Client: What kind of surface does this minibinder cover on its target, a DksA C4-type domain-containing protein from Salinivibrio?

The target sequence is: MDTTTLAQLGRELNRERTELVATLTTRLREDWDKHCENLTISDLIKESQGVPGAIRCLGERLEKVDAALCAMDLEIYGLCADCESDIPLDDLMKDAAEQRCPQCRASNYYHHDPATRQATAGERKTV

The 64-residue starting binder is: RRRALIALYQALRARPRSRLSSEEYVEFVRKRLEEIETDGPEYDRYRDIVTKFFERNGLAPEFQ

Predicted starting complex, target first:
Amino acid sequence: MDTTTLAQLGRELNRERTELVATLTTRLREDWDKHCENLTISDLIKESQGVPGAIRCLGERLEKVDAALCAMDLEIYGLCADCESDIPLDDLMKDAAEQRCPQCRASNYYHHDPATRQATAGERKTV
Amino acid sequence: RRRALIALYQALRARPRSRLSSEEYVEFVRKRLEEIETDGPEYDRYRDIVTKFFERNGLAPEFQ
Repeated sequence: MDTTTLAQLGRELNRERTELVATLTTRLREDWDKHCENLTISDLIKESQGVPGAIRCLGERLEKVDAALCAMDLEIYGLCADCESDIPLDDLMKDAAEQRCPQCRASNYYHHDPATRQATAGERKTV
Repeated sequence: RRRALIALYQALRARPRSRLSSEEYVEFVRKRLEEIETDGPEYDRYRDIVTKFFERNGLAPEFQ
């Protein structure tokens, strides 16, 4: 991926992450009387998952955005998290937080159980 | 080596959903980082990335 394009996507992701943190913090305080202003991003995401509706959806988006920035830090941004194939640039331009190639998105939607990844990480012994 | 990096990435992105204690999570991530040792000079860079991630998430960096 071109270095200029990568930097543009990183700036977009950073901007969105900042906005999501502010929105989540405000909504959790105003709507649920939860004071989350000093939480890490990971703990903020955890708190949002205990709340239904729009706040949970915002937390899920923040999780994807933060994960994409983490992939940039590891220099693997643009690789499918499931199969290591390249994610098409067109998909990344449409959603910079896209983490799965079209094949993995279409084949089985098998990203249920992110909350049990210790079981996923340790339980794959059969293969 | 791409497989090891993706495993490290998956460990880092799992932080919000993890049921592990902070110390168990740090150890889990450390093991993923150690699996990259075959990449030699890049190991120090990935260790620095993980250290910054721990600091961003309020975790004590437990390794050098």

Consultant: The surface is built from helices and adjoining loops, with nonpolar target residues such as Ala67, Cys70, Leu74 and Ile76 lying among acidic ones such as Asp66, Asp73 and Glu75. All structures and effects here come from a model's assessment of the interface, not from measurement.

Client: What does I49V/R56M do to the starting binder?

Consultant: Ile49 and Arg56 sit in binder helix 3, with unknown contacts because the starting design cannot be placed reliably. The pair is predicted to be deleterious. This candidate has no clear placement either, so the cause is unknown.

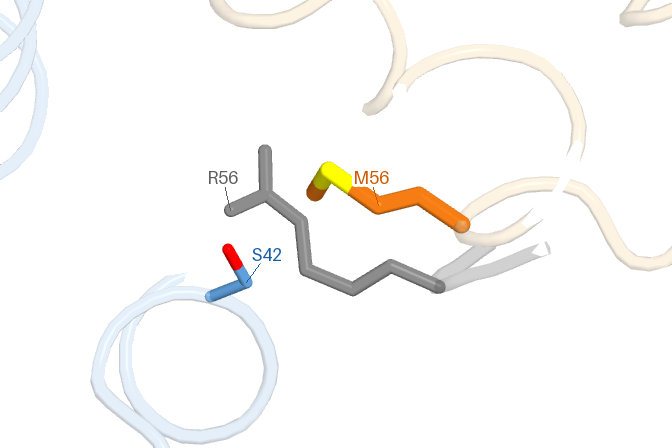
R56M is shown near target Ser42, with the old binder laid onto the new pose, the old side chain gray, the new one orange and target residues blue. Each close-up shows one of several predicted models, with close polar atoms joined by dashes; only those that persist from model to model count as bonds in the text.

Client: And Y9F/Y46A?

Consultant: These replace tyrosines in binder helices 1 and 3, neither with known partners. The calculation disfavors the candidate. It loses a hydroxyl and an aromatic side chain, but no dependable pose shows which matters.

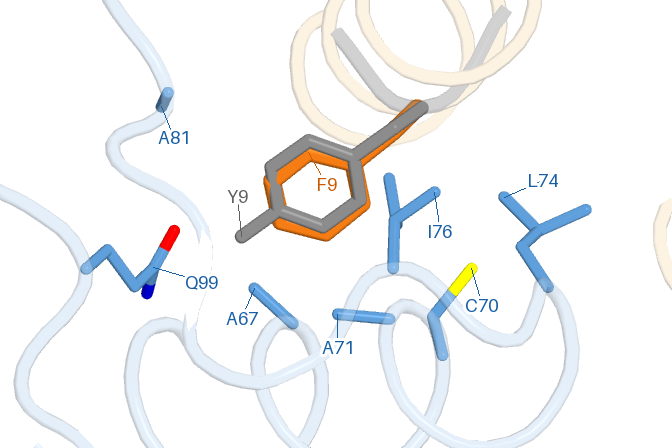
Y9F is shown near target Ala67, Cys70, Ile76 and Gln99.

Client: What about R13N?

Consultant: Arg13, in binder helix 1, likewise has no assignable contacts. Asparagine is expected to hurt. It is shorter and uncharged, but the uncertain pose offers no explanation.

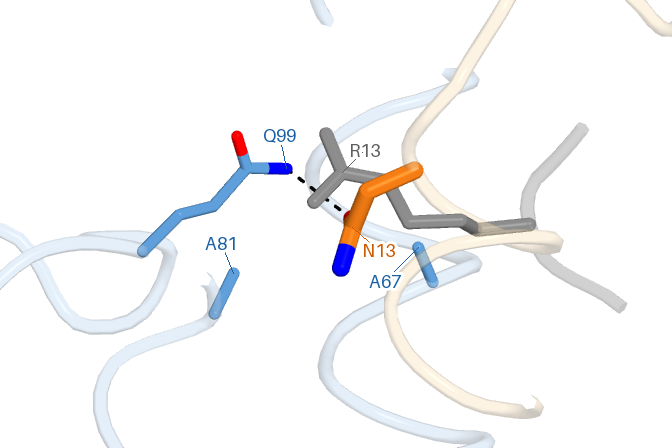
R13N appears with target Ala67, Ala81 and Gln99.

Client: How does L12I/R45K fare?

Consultant: The partners of binder Leu12, in helix 1, and Arg45, in helix 3, are unknown. This is a poorer predicted binder, although both mutations are conservative. Its placement stays unresolved, and the starting sequence remains the working design.

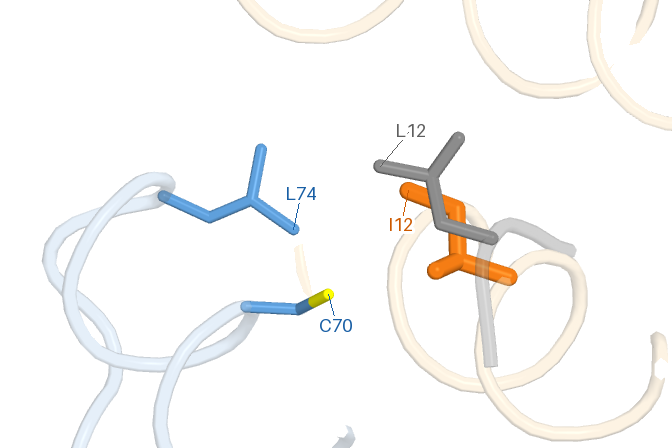
L12I is drawn beside target Cys70 and Leu74.

Client: What happens with R15L?

Consultant: Arg15 is another residue of binder helix 1 without defined contacts. The mutation is predicted to be beneficial and enters the working design. The binder now adopts a credible pose, with Leu15 against target Ser42. A compact, uncharged side chain may settle there more easily than a long, charged one.

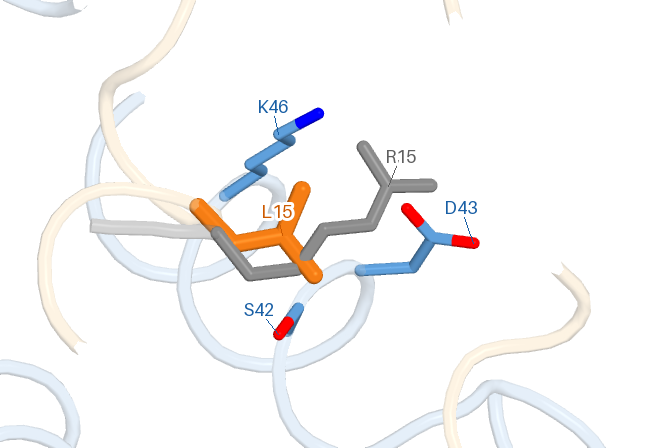
R15L is shown with target Ser42, Asp43 and Lys46.

Client: And F53R on that background?

Consultant: Phe53, in binder helix 3, rests against target Cys70. Arginine is disfavored by the calculation. The pose becomes uncertain again, perhaps because a charge replaces a nonpolar contact.

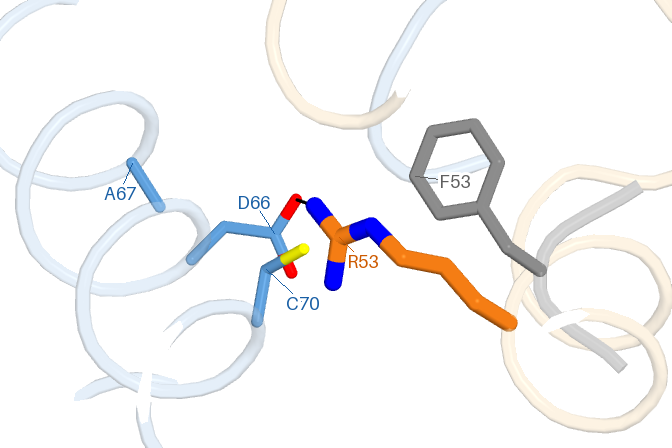
F53R appears near target Asp66, Ala67 and Cys70.

Client: What does L12H do?

Consultant: Binder Leu12 only grazes target Leu74. Histidine is predicted to be strongly deleterious, and no reliable pose remains. So light a contact hardly explains this, though leucine may also support the binder's own helix packing.

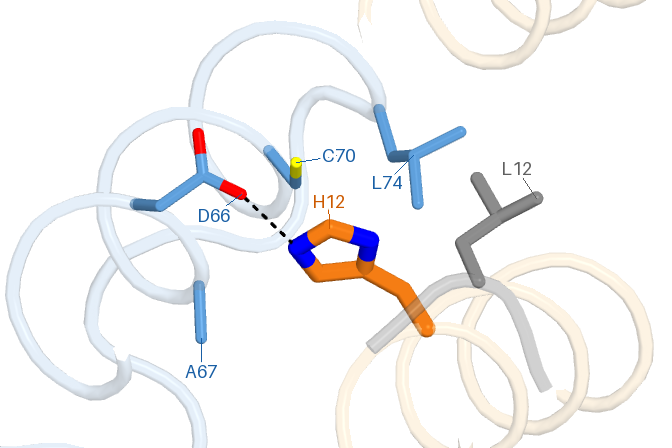
L12H is drawn with target Asp66, Ala67, Cys70 and Leu74.

Client: How about P16S?

Consultant: Pro16, in binder helix 1, lies against target Ser42 and Ile45. Serine is expected to hurt. The candidate cannot be placed with confidence, possibly because a small polar residue cannot stand in for the rigid, nonpolar ring.

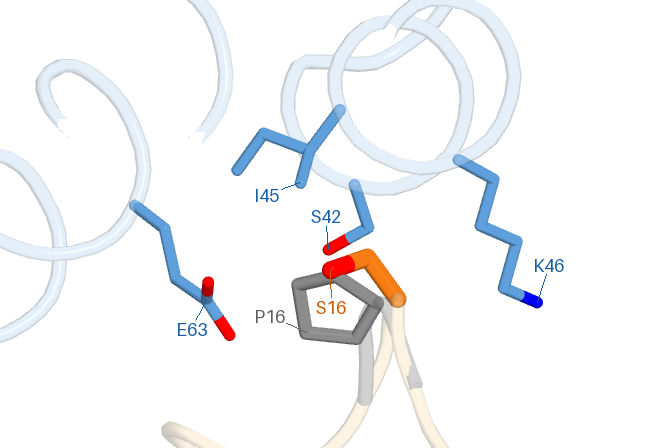
P16S is laid onto the earlier pose, near target Ser42, Ile45 and Lys46.

Client: And N57K?

Consultant: Asn57, in binder helix 3, hydrogen-bonds to target Ser42. The candidate is a much poorer predicted binder, with no settled pose. Lysine is longer and its side chain cannot accept a hydrogen bond, so it may fail to reproduce the amide's interaction.

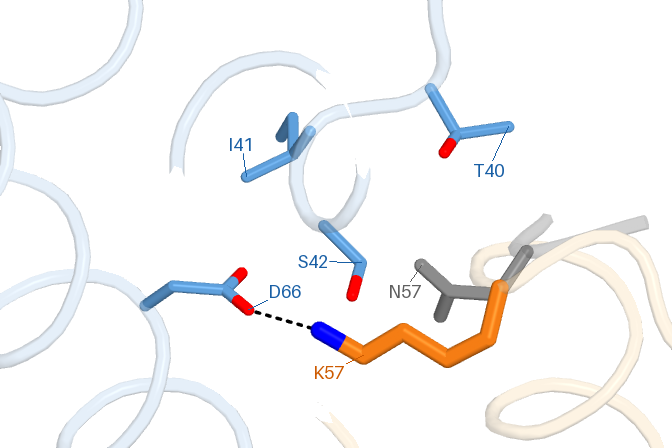
N57K is shown near target Thr40, Ile41, Ser42 and Asp66.

Client: What comes of reversing a charge with R56E?

Consultant: Binder Arg56 sits near another positive residue, the target's Arg17. The calculation strongly disfavors glutamate, and the placement becomes unclear. Removing that repulsion does not explain the result; the target's acidic residues may make a negative charge unwelcome.

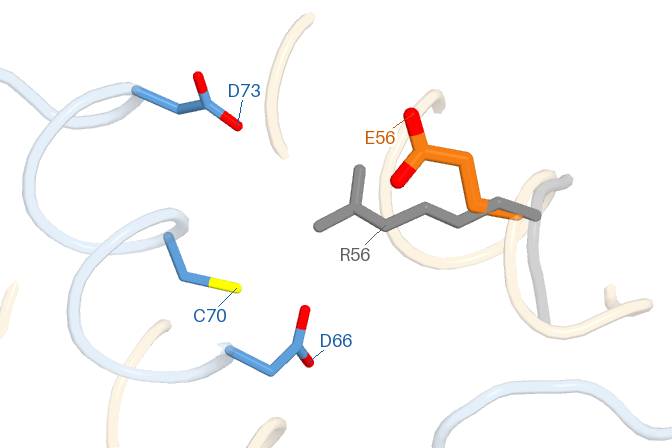
R56E is laid onto the earlier pose, near target Asp66, Cys70 and Asp73.

Client: What about F28R?

Consultant: Phe28, in binder helix 2, has no consistent target partner at this stage. The mutation is predicted to be neutral and is not kept. Arginine finds no partner either, which probably explains the tolerance.

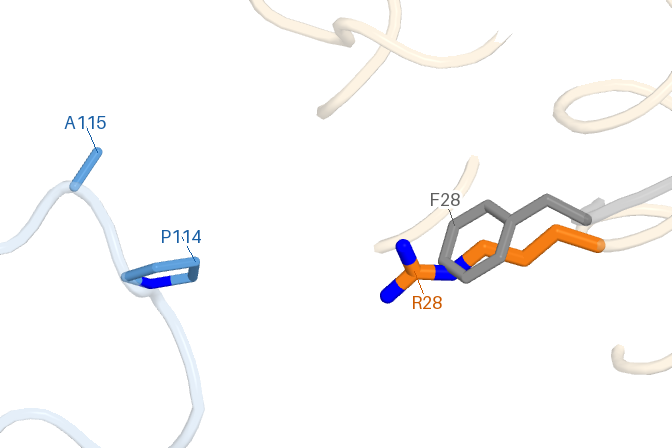
F28R appears with target Pro114 and Ala115.

Client: How does R2E/L8F turn out?

Consultant: In binder helix 1, Arg2 leans on target Leu79, and Leu8 on target Leu74. Together the mutations are expected to hurt badly, and the pose is no longer trustworthy. Glutamate might be repelled by target Glu84, or phenylalanine might crowd Leu74, but the effects cannot be separated.

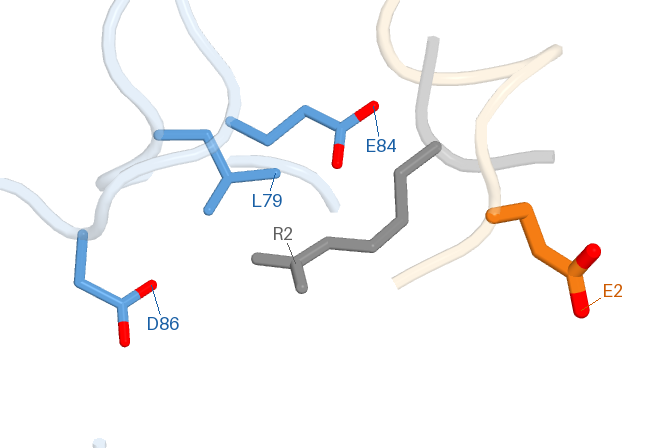
R2E is drawn near target Leu79, Glu84 and Asp86.

Client: And R13L/R19K?

Consultant: Binder Arg13 hydrogen-bonds to target Gln99, while Arg19, in a binder loop, touches target Ala119. This is a poorer predicted binder, without a clear pose. Losing either contact could contribute. The working design still carries only R15L.

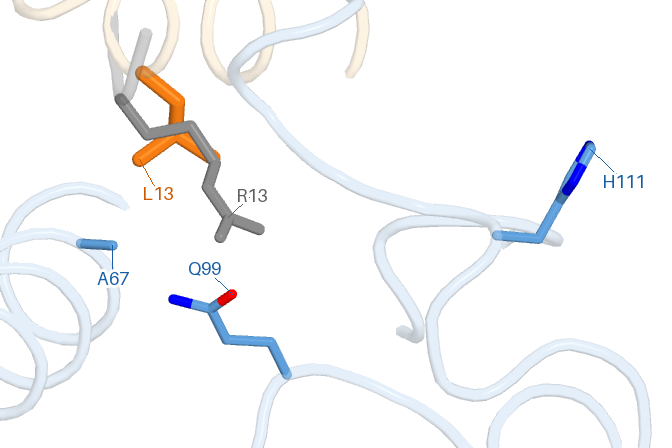
R13L is shown with target Ala67, Gln99 and His111.

Client: What does Y9Q/R13M do?

Consultant: Binder Tyr9 covers target Ala67, Cys70, Ala71 and Ile76, and both it and Arg13 hydrogen-bond to target Gln99. The pair is favored by the calculation and joins the working design.

The pose shifts. Gln9 keeps the bond to Gln99, adds one to the backbone of Ala67, and contacts target Cys70, Leu74 and Ile76. Met13 lies across target Asp66, Ala67 and Cys70. Binder Ile6 and Pro16 gain packing against target Ile76 and Lys46 respectively, and binder Arg17 hydrogen-bonds to target Gln49. Meanwhile, binder Phe53 leaves Cys70, and binder Arg56 moves away from the target's Arg17.

Two flexible, uncharged side chains may let helix 1 seat more closely, though neither earns the credit alone. Simply removing Arg13 seems insufficient, given the asparagine and leucine candidates.

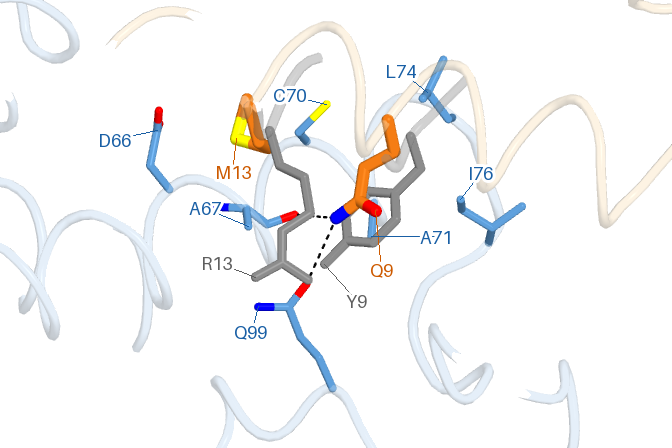
Y9Q/R13M appears with target Asp66, Ala67, Cys70, Leu74, Ile76 and Gln99.

Client: How about I49V/K52R?

Consultant: In binder helix 3, Ile49 touches target Asp73 and Leu74, while Lys52 has no regular partner. The pair is predicted to be neutral and is not adopted. Val49 keeps both contacts and Arg52 gains none, which may be why. Binder Tyr46 reaches target Glu75, but binder Gln9 loses target Ile76, and binder Arg17 loses its bond to target Gln49.

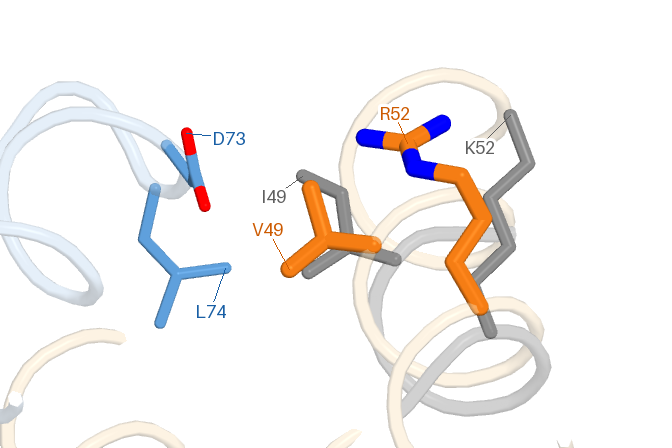
I49V/K52R is drawn with target Asp73 and Leu74.

Client: And I49V alone?

Consultant: Binder Ile49 again starts against target Asp73 and Leu74. Valine is expected neither to help nor to hurt, so isoleucine stays. Both contacts survive, suggesting that the extra carbon matters little. Binder Tyr46 gains a hydrogen bond to target Glu75, while binder Arg17 lets go of target Gln49.

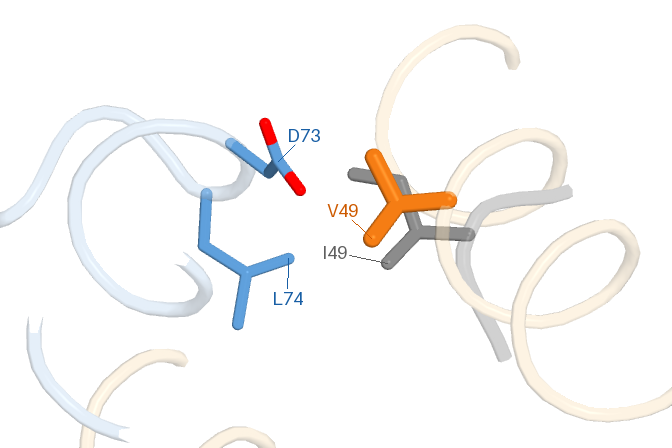
I49V is shown beside target Asp73 and Leu74.

Client: What happens with P61D?

Consultant: Pro61, in binder helix 4, makes no lasting contact with the target. Aspartate is expected to help and is carried forward. It stays off the interface too, although binder Gln10 gains packing against target His112. Any benefit is presumably indirect, and the contacts do not establish its cause.

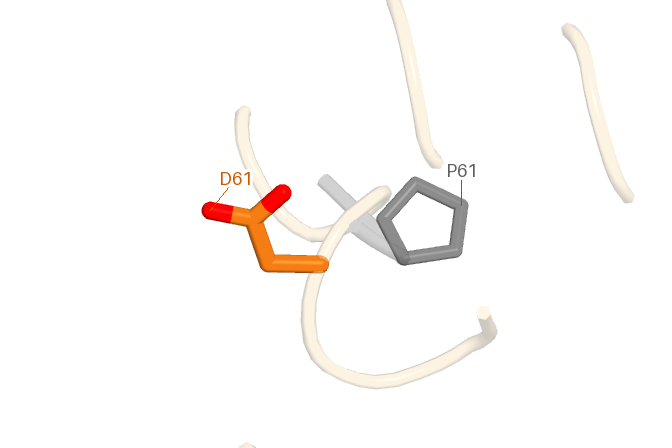
P61D is shown with no target residue close enough to draw.

Client: What does R56E do in this working design?

Consultant: Binder Arg56 now just brushes target Thr40. The mutation is predicted to be deleterious and is dropped. Glu56 brushes the same residue, but helix 1 contacts change. Binder Ala7 and Gln10 lose target Asp113, and Gln10 also loses its packing on target His112. Gln10 instead bonds to the backbone of target Ala81, and binder Ile6 meets target Leu79. The charge reversal may disturb how the binder sits on this acidic surface.

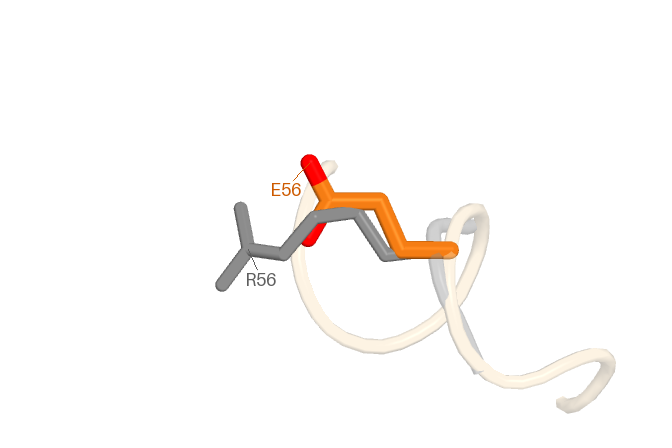
R56E is shown with no target residue within drawing range.

Client: And F53R in this setting?

Consultant: Binder Phe53 no longer has a consistent target contact. Arginine makes this a far poorer predicted binder. It forms a salt bridge with target Asp66 and touches Cys70, but also approaches the target's positive Arg17. Binder Arg45 loses its bond to the backbone of target Asp73 and its packing on Glu75, and binder Gln10 loses its packing on target His112. Repulsion, or lost aromatic support within the binder, may outweigh the salt bridge.

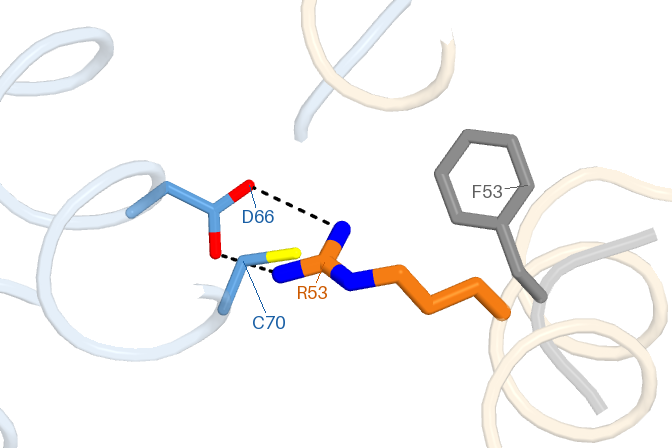
F53R appears beside target Asp66 and Cys70.

Client: Which design comes out best overall?

Consultant: The one carrying Y9Q/R13M/R15L/P61D is a far better predicted binder than the start, with a confidently modelled interface.

Its sequence is: RRRALIALQQALMALPRSRLSSEEYVEFVRKRLEEIETDGPEYDRYRDIVTKFFERNGLADEFQ

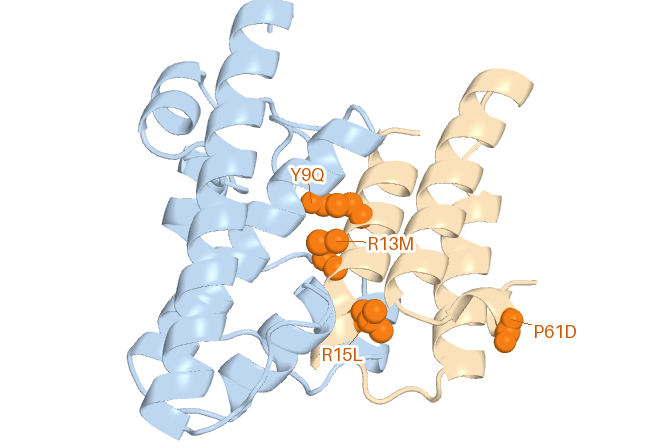
The whole complex shows the target in pale blue and the binder in pale orange, with the Y9Q/R13M/R15L/P61D side chains as orange spheres.

Client: So what does this target want from a binder?

Consultant: The predictions favor a helix 1 that lays aliphatic side chains over target Ala67, Cys70, Leu74 and Ile76. Binder Leu5, Ile6, Leu8, Leu12 and Met13 provide these, while Gln9 combines packing with a hydrogen bond to the target backbone. Compact, nonpolar Leu15 and Pro16 suit the patch around target Ser42.

Polar partners ring this center. Binder Arg3, Arg17 and Arg45 form salt bridges with target Glu84, Glu63 and Glu75 respectively, and the amides of binder Gln10 and Asn57 hydrogen-bond to target His112 and Thr40. Binder Tyr46 and Ile49 add packing on target Leu74, with valine tolerated at 49. Binder Leu20 and Phe28 end up against target Ala119, so the earlier tolerance at 28 may no longer hold. Away from the interface, aspartate is favored over proline at 61.

The predictions argue against histidine at binder position 12, serine at 16, arginine at 53, glutamate at 56, lysine at 57, and the R2E/L8F pair. They favor keeping the center largely nonpolar, with arginines facing the acidic rim.